An antibody Fv against Schizosaccharomyces pombe probable prefoldin subunit 2

The target is probable prefoldin subunit 2 from Schizosaccharomyces pombe: MAEQPSRQQILQTQYNSYKSRLQQIAQKIVDLETDADEHKLVMDTLNSMDNNRRCFRMIHGVLVERTVGTVVPILKTTQEGIQTAMNGLLDQYKQLEAEFQKFQKDNKIQVVRQ

The starting Fv, its heavy (H:) and light (L:) chains each numbered sequentially, is: VH: EVQLVQSGAEVKKPGASVKVSCKASGYIFLIFPIHWVRQAPGQGLEWIGYIRPVNSKKTYRRKFQGRVTMTADTSTSTVYMELSSLRSEDTAVYYCARKVGLSITESGLAYWGQGTLVTVSS VL: DVQVTQSPSSLSASVGDRVTITCRSSQSLLYSNNKNLLSWYLHKPGKAPQLLIYEGSTRASGVPDRFSGSGSGTDFTLTISSLQPEDFATYYCQQSYSTPWTFGQGTKVEIK

Folding the sequences together gives this model.
Amino acid sequence: MAEQPSRQQILQTQYNSYKSRLQQIAQKIVDLETDADEHKLVMDTLNSMDNNRRCFRMIHGVLVERTVGTVVPILKTTQEGIQTAMNGLLDQYKQLEAEFQKFQKDNKIQVVRQ
Amino acid sequence: EVQLVQSGAEVKKPGASVKVSCKASGYIFLIFPIHWVRQAPGQGLEWIGYIRPVNSKKTYRRKFQGRVTMTADTSTSTVYMELSSLRSEDTAVYYCARKVGLSITESGLAYWGQGTLVTVSS
Amino acid sequence: DVQVTQSPSSLSASVGDRVTITCRSSQSLLYSNNKNLLSWYLHKPGKAPQLLIYEGSTRASGVPDRFSGSGSGTDFTLTISSLQPEDFATYYCQQSYSTPWTFGQGTKVEIK
């Protein structure tokens, strides 16, 4: 019969899995906030320009000529999408955190790191 | 309830360093940056910088570059701010603070530590 | 760096007065969602600052409705519709549009 993991080993594995999943969601939220900051900088630059001014977008490695007036609405939609994605990830984080707290309570886990 | 609890007052000599702690509770520590703000006697509020606990990414006001170091300990939900090469003009109350929320416009600092008085005197 | 300048630097007022404080930014603070990256704080000696208004006009949780923020872009106003005894304090505006974040020099509201 193969070696069976102890109850403590099972709980430790599940505990580590919760922490890793929470950190991964947290990192995705921060990455999206960074993306939002970068889009803000681009929007700030373009909003100071005439709508008919020529600009270029990189689409799948190809430069596509556009005007500021056609690019700004696209970037605004992208910005709104980033906010929506951040909110969804925040909800997932909160749900997973509640599951983690329940897991700790149900198994009487007290985290002491000294 | 969101709480930020800071370490106690410090008295230092010029040229020394100080390390102020800020222990967070009641919210998702990993995803909210912690900002540091100070107020010298008779002066206004001055932003120092922030740290993101999840990846320890930092931004400092230029005048503090090279003298300030911020660190985060995710196991204790604590952020530290260390200021080195202290001068008398660094005498101030130092605050840690957190934003209202995560969106770019929710950037008001809604939650504050109680403040830590750092006095630099010969 | 983005600078914000408050006016006046101080004022004297009585309980019940309407008080206005202005904040001018060196550049627009308006974000693409039509909200402004400007906040207002109340600060009393020995206490941490208290957030009153963020996004230019959004009242923070627990802040009485006598506090209101208005304006957009570069010009902002904090209004206290009927001053209360606990409102005698120093008020700061603060921009968060770009790092470094900067505060106004403050406006001290004193008892007349």

All structures and binding changes here are computed predictions, not measurements.

The first mutant, H:V54Y in CDR-H2, is predicted to be affinity-neutral. H:Val54 lies against target Ala26, Gln27 and Val30. Tyrosine gives up Ala26 but hydrogen bonds to Gln27, while elsewhere H:Lys57 gains a salt bridge to target Asp37 and H:Leu30 also leaves Ala26. The gains and losses may cancel, and the starting design remains the baseline.

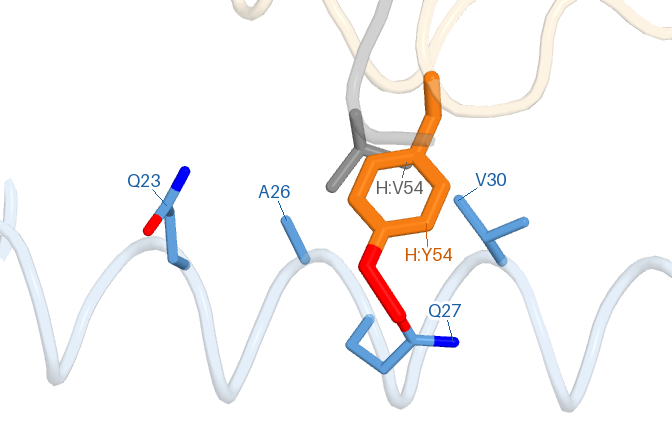
H:V54Y beside target Gln23, Ala26, Gln27 and Val30, with the old side chain gray, the new one orange and the target residues blue. These views use one predicted model apiece and draw its polar contacts as dashes; the text goes by what most predictions agree on, which may be fewer bonds.

If H:I104K in CDR-H3 and L:T99S in CDR-L3 are applied together, predicted binding goes up sharply. H:Ile104 rests on target Ala36 and Lys40, whereas the lysine makes a backbone hydrogen bond with Asp37. The pose shifts: H:Leu102 meets target Glu33, H:Arg52 takes over Val30 from H:Val54, H:Val54 gains a backbone hydrogen bond with Gln23, and L:Tyr31 leaves Gln79. A positive side chain plausibly suits the acidic surface around Glu33 and Asp37. Neither residue at L:99 has a steady target contact, but the two effects cannot be separated. Both replacements enter the baseline.

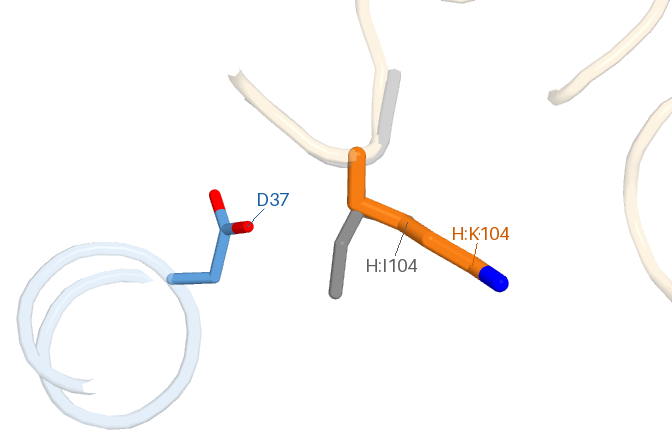
H:I104K near target Asp37, with the old binder superposed on the new pose.

It would seem that L:N33S in CDR-L1 leaves predicted affinity higher. The asparagine sits against target Asp44, which the shorter serine only grazes. A smaller polar group may be easier to accommodate beside that carboxylate, although no new contact accounts for the gain. The serine is carried forward.

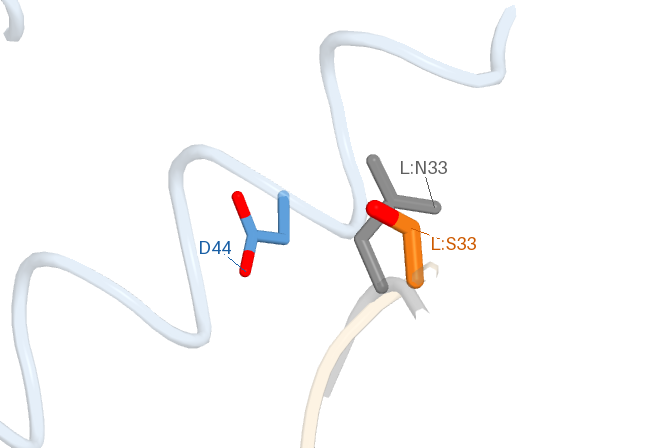
L:N33S beside target Asp44.

Modelled binding strength for the neighbouring L:N34G mutant seems level with the baseline. Neither asparagine nor glycine engages the target consistently. L:Ser33 picks up a backbone hydrogen bond with target Asp44 and H:Ser75 reaches Val111, without evident benefit. The baseline keeps L:Asn34.

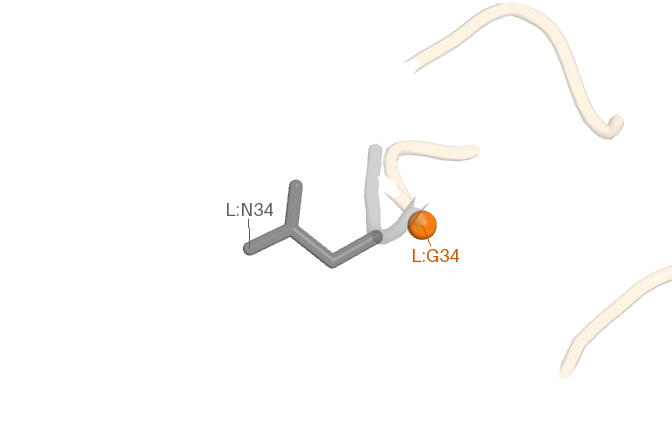
L:N34G, with no target residue near enough to draw.

For the H:K104P mutant, predicted affinity declines steeply. The lysine makes a backbone hydrogen bond with target Asp37, but with proline the Fv cannot be placed reliably. Proline removes the charge, lacks an amide hydrogen and restricts the backbone, any of which could unsettle CDR-H3 here. Lysine stays.

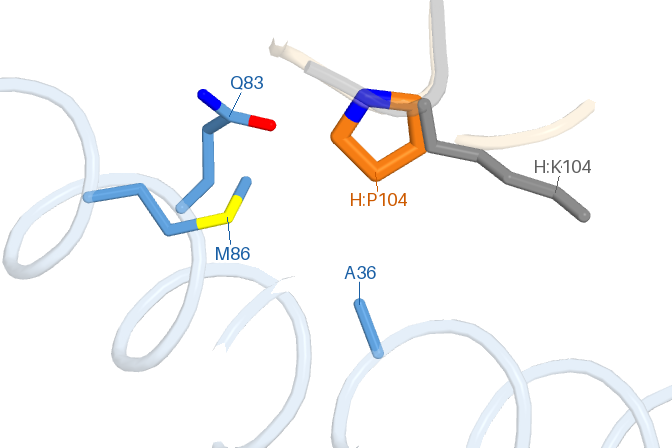
H:K104P with target Ala36, Gln83 and Met86, the old binder superposed on the new pose.

The H:K104R replacement is computed to be affinity-neutral. Arginine preserves both the positive charge and the backbone hydrogen bond with target Asp37, which suggests that the exact shape of the basic group matters little. H:Leu30 adds contact with target Gln23 and H:Thr74 hydrogen bonds to Lys19, but the baseline is unchanged.

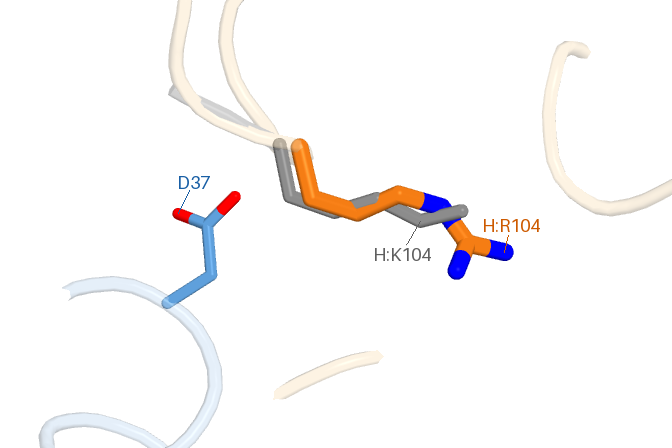
H:K104R beside target Asp37.

If H:K104R is combined with L:T58S in CDR-L2, binding is expected to stay flat. Arginine again holds the backbone hydrogen bond with target Asp37 and now also leans on that residue, while H:Leu30 loses target Tyr93. Position L:58 makes no lasting contact with or without its methyl group. Neither replacement is kept.

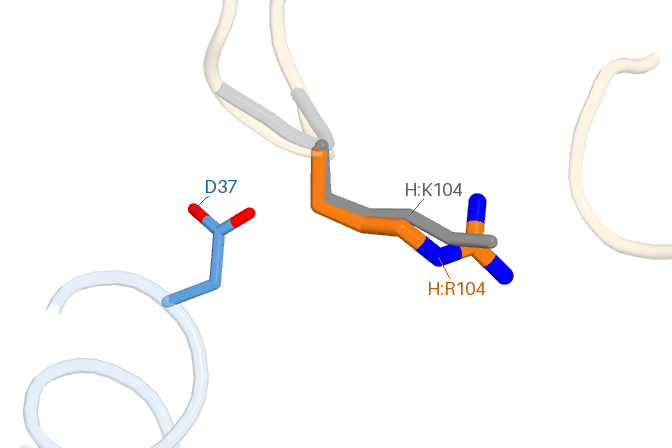
H:K104R in the double mutant, beside target Asp37.

It would seem that H:S56G in CDR-H2 leaves predicted affinity where it was. Neither serine nor glycine has a steady partner on the target. H:Ile31 and H:Arg52 slip off target Val30, while L:Ser33 gains a backbone hydrogen bond with Asp44, perhaps an even exchange. H:Ser56 is retained.

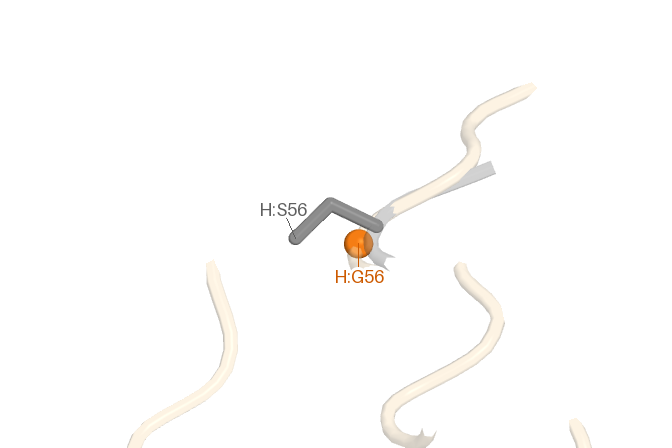
H:S56G, with no target residue within drawing range.

With H:R52L in CDR-H2 and H:S103Y in CDR-H3, computed binding strength seems level with the baseline. Leucine covers target Val30 as arginine does, consistent with a nonpolar contact that needs no charge. Tyrosine keeps the serine's backbone hydrogen bond with target Glu33 and adds a hydrogen bond to Gln83. The extra reach brings the pair no net advantage, and neither is adopted.

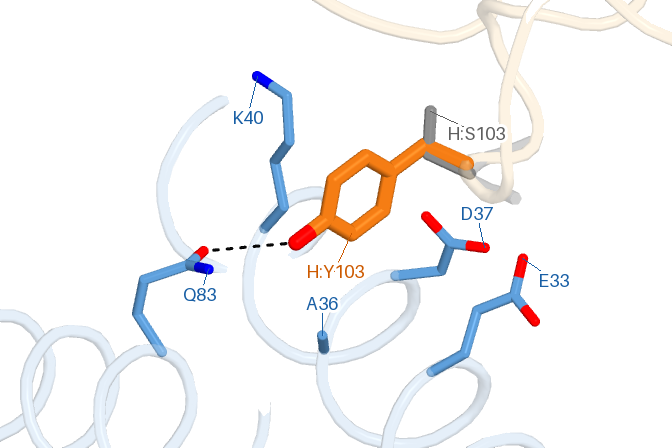
H:S103Y among target Glu33, Ala36, Asp37, Lys40 and Gln83.

For the mutant combining H:V54F with H:L102N in CDR-H3, predicted affinity declines greatly. In the baseline, H:Val54 fits against target Ala26 and Gln27 and makes a backbone hydrogen bond with Gln23, while H:Leu102 lies on Glu33. The mutant gives no trustworthy pose from which to read new contacts. Phenylalanine may crowd the target helix, or asparagine may sacrifice leucine's nonpolar packing. Since tyrosine is tolerated at H:54 in the starting design, bulk alone is an uncertain explanation. Both replacements are dropped.

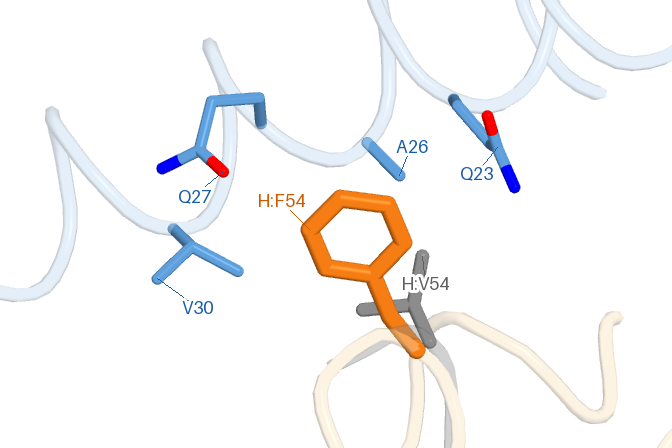
H:V54F with target Gln23, Ala26, Gln27 and Val30, the old binder superposed on the new pose.

The pairing of H:I28M in CDR-H1 with H:V54K is predicted to be strongly affinity-reducing. H:Ile28 normally rests on target Tyr93, and H:Val54 on Ala26 and Gln27, but the mutant's placement is too uncertain to interpret. Two branched hydrophobic side chains become flexible ones, and lysine brings a charge to a partly nonpolar patch. Either change could be responsible, and the baseline stands.

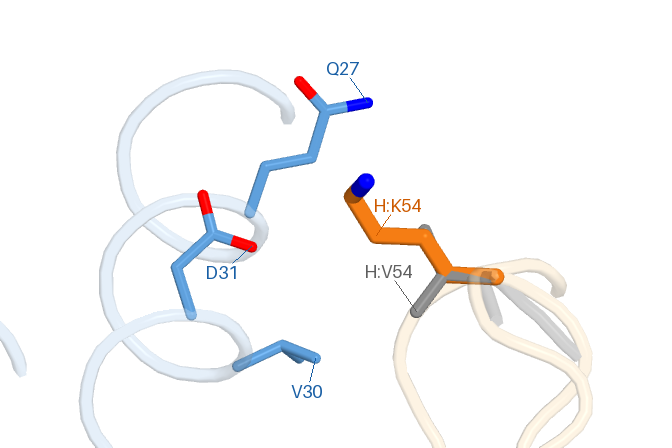
H:V54K with target Gln27, Val30 and Asp31, the old binder superposed on the new pose.

If H:R52H is applied along with H:T105S in CDR-H3, predicted binding goes up. Arginine lies against target Val30, whereas histidine only brushes it, and H:Val54 regains its contact there. The shorter side chain may let the two valines meet. Position H:105 has no steady target contact before or after, though an effect on loop shape is possible, so the credit belongs to the pair. Both join the baseline.

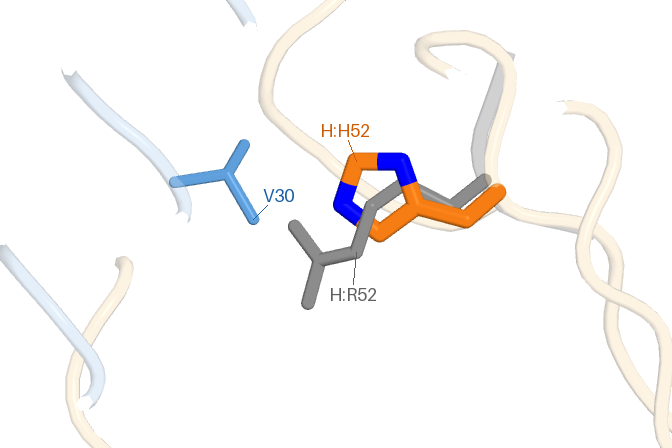
H:R52H beside target Val30.

It would seem that H:I28L leaves predicted affinity lower. Leucine contacts target Tyr93 just as isoleucine does, but the surroundings rearrange. H:Ile31 and H:Val54 both lose target Val30, and L:Ser32 moves its hydrogen bond from Asp44 to Lys40. The altered branching may seat the loops less well, despite new contacts with target Leu22 and Val111. Isoleucine is retained.

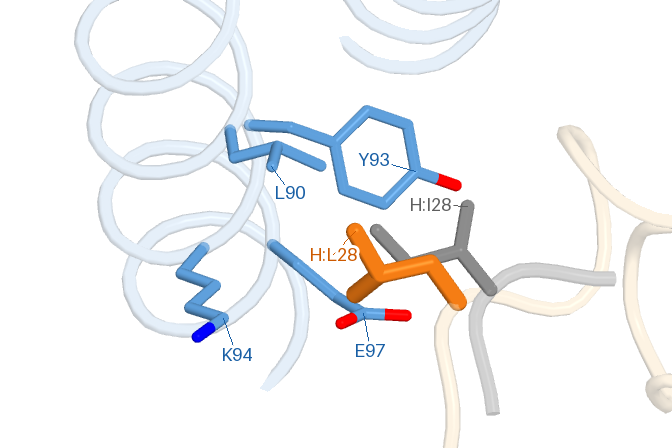
H:I28L among target Leu90, Tyr93, Lys94 and Glu97.

Modelled binding strength for L:Y31K in CDR-L1 seems level with the baseline. By now the tyrosine only skims target Asp37 and Leu41, and lysine skims Leu41 alone, forming no salt bridge. L:Ser32 releases target Asp44 as L:Ser33 takes up hydrogen bonds to Lys40 and Asp44, and H:Val54 loses Val30. The aromatic ring appears dispensable in this pose, but the replacement is not carried forward.

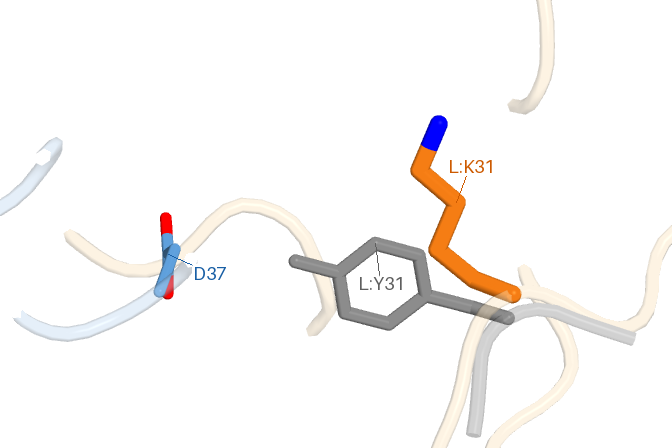
L:Y31K near target Asp37.

For H:K104R on the current baseline, predicted affinity holds steady. The backbone hydrogen bond with target Asp37 persists, H:His52 settles onto Val30, and L:Tyr31 hydrogen bonds to the Asp37 backbone. The two basic residues again look interchangeable, and lysine stays.

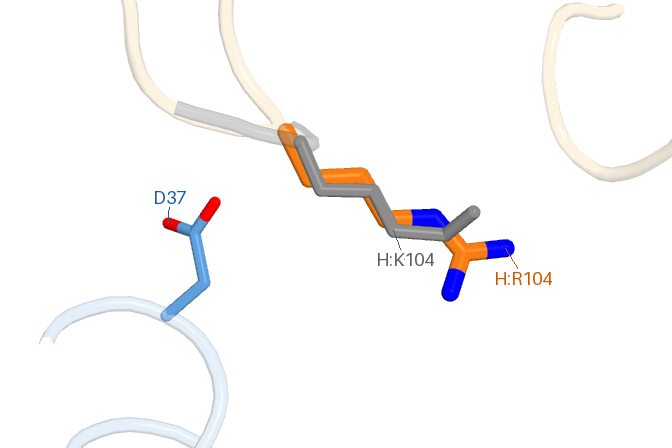
H:K104R on the H:His52 background, beside target Asp37.

The best design carries H:R52H, H:I104K, H:T105S, L:N33S and L:T99S. It has a confidently modelled interface and is predicted to bind far better than the starting Fv. Its sequence is: VH: EVQLVQSGAEVKKPGASVKVSCKASGYIFLIFPIHWVRQAPGQGLEWIGYIHPVNSKKTYRRKFQGRVTMTADTSTSTVYMELSSLRSEDTAVYYCARKVGLSKSESGLAYWGQGTLVTVSS VL: DVQVTQSPSSLSASVGDRVTITCRSSQSLLYSSNKNLLSWYLHKPGKAPQLLIYEGSTRASGVPDRFSGSGSGTDFTLTISSLQPEDFATYYCQQSYSSPWTFGQGTKVEIK

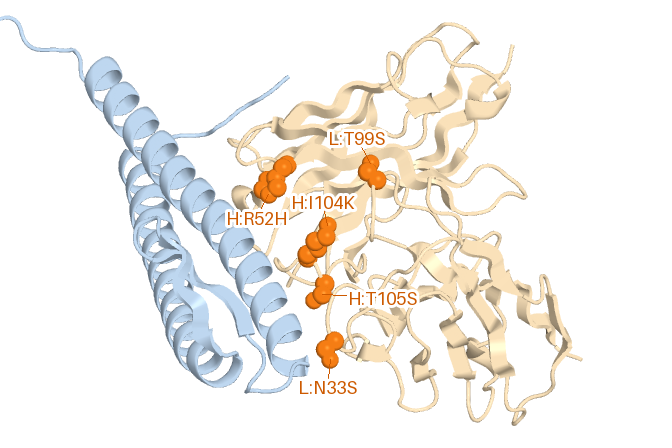
The final complex, with the target pale blue, the Fv pale orange and the side chains that differ from the start as orange spheres.

The predictions favor branched hydrophobic side chains against the target's helices: H:Ile28 on Tyr93, H:Leu30 on Ala26 and Tyr93, H:Ile31 on Ala26, Ile29 and Val30, and H:Val54 on Ala26, Gln27 and Val30. At the acidic stretch, H:Leu102 lies on target Glu33, while H:103 and H:104 make backbone hydrogen bonds with Glu33 and Asp37, with either lysine or arginine suiting H:104. Near target Asp44 they favor small polar residues, with L:Ser32 supplying the hydrogen bond and serine preferred to asparagine at L:33. H:His52 and H:Ser105 are favored as a pair. The framework adds a salt bridge from H:Asp73 to target Arg113 and a hydrogen bond from H:Ser75 to Lys19, neither tested by replacement.

The predictions disfavor proline at H:104, even the conservative leucine at H:28, and the pairs H:V54F with H:L102N and H:I28M with H:V54K. Extra hydrogen bonds often leave predicted affinity unchanged, so preserving the hydrophobic fit and the CDR-H3 backbone contacts appears more useful than simply adding contacts.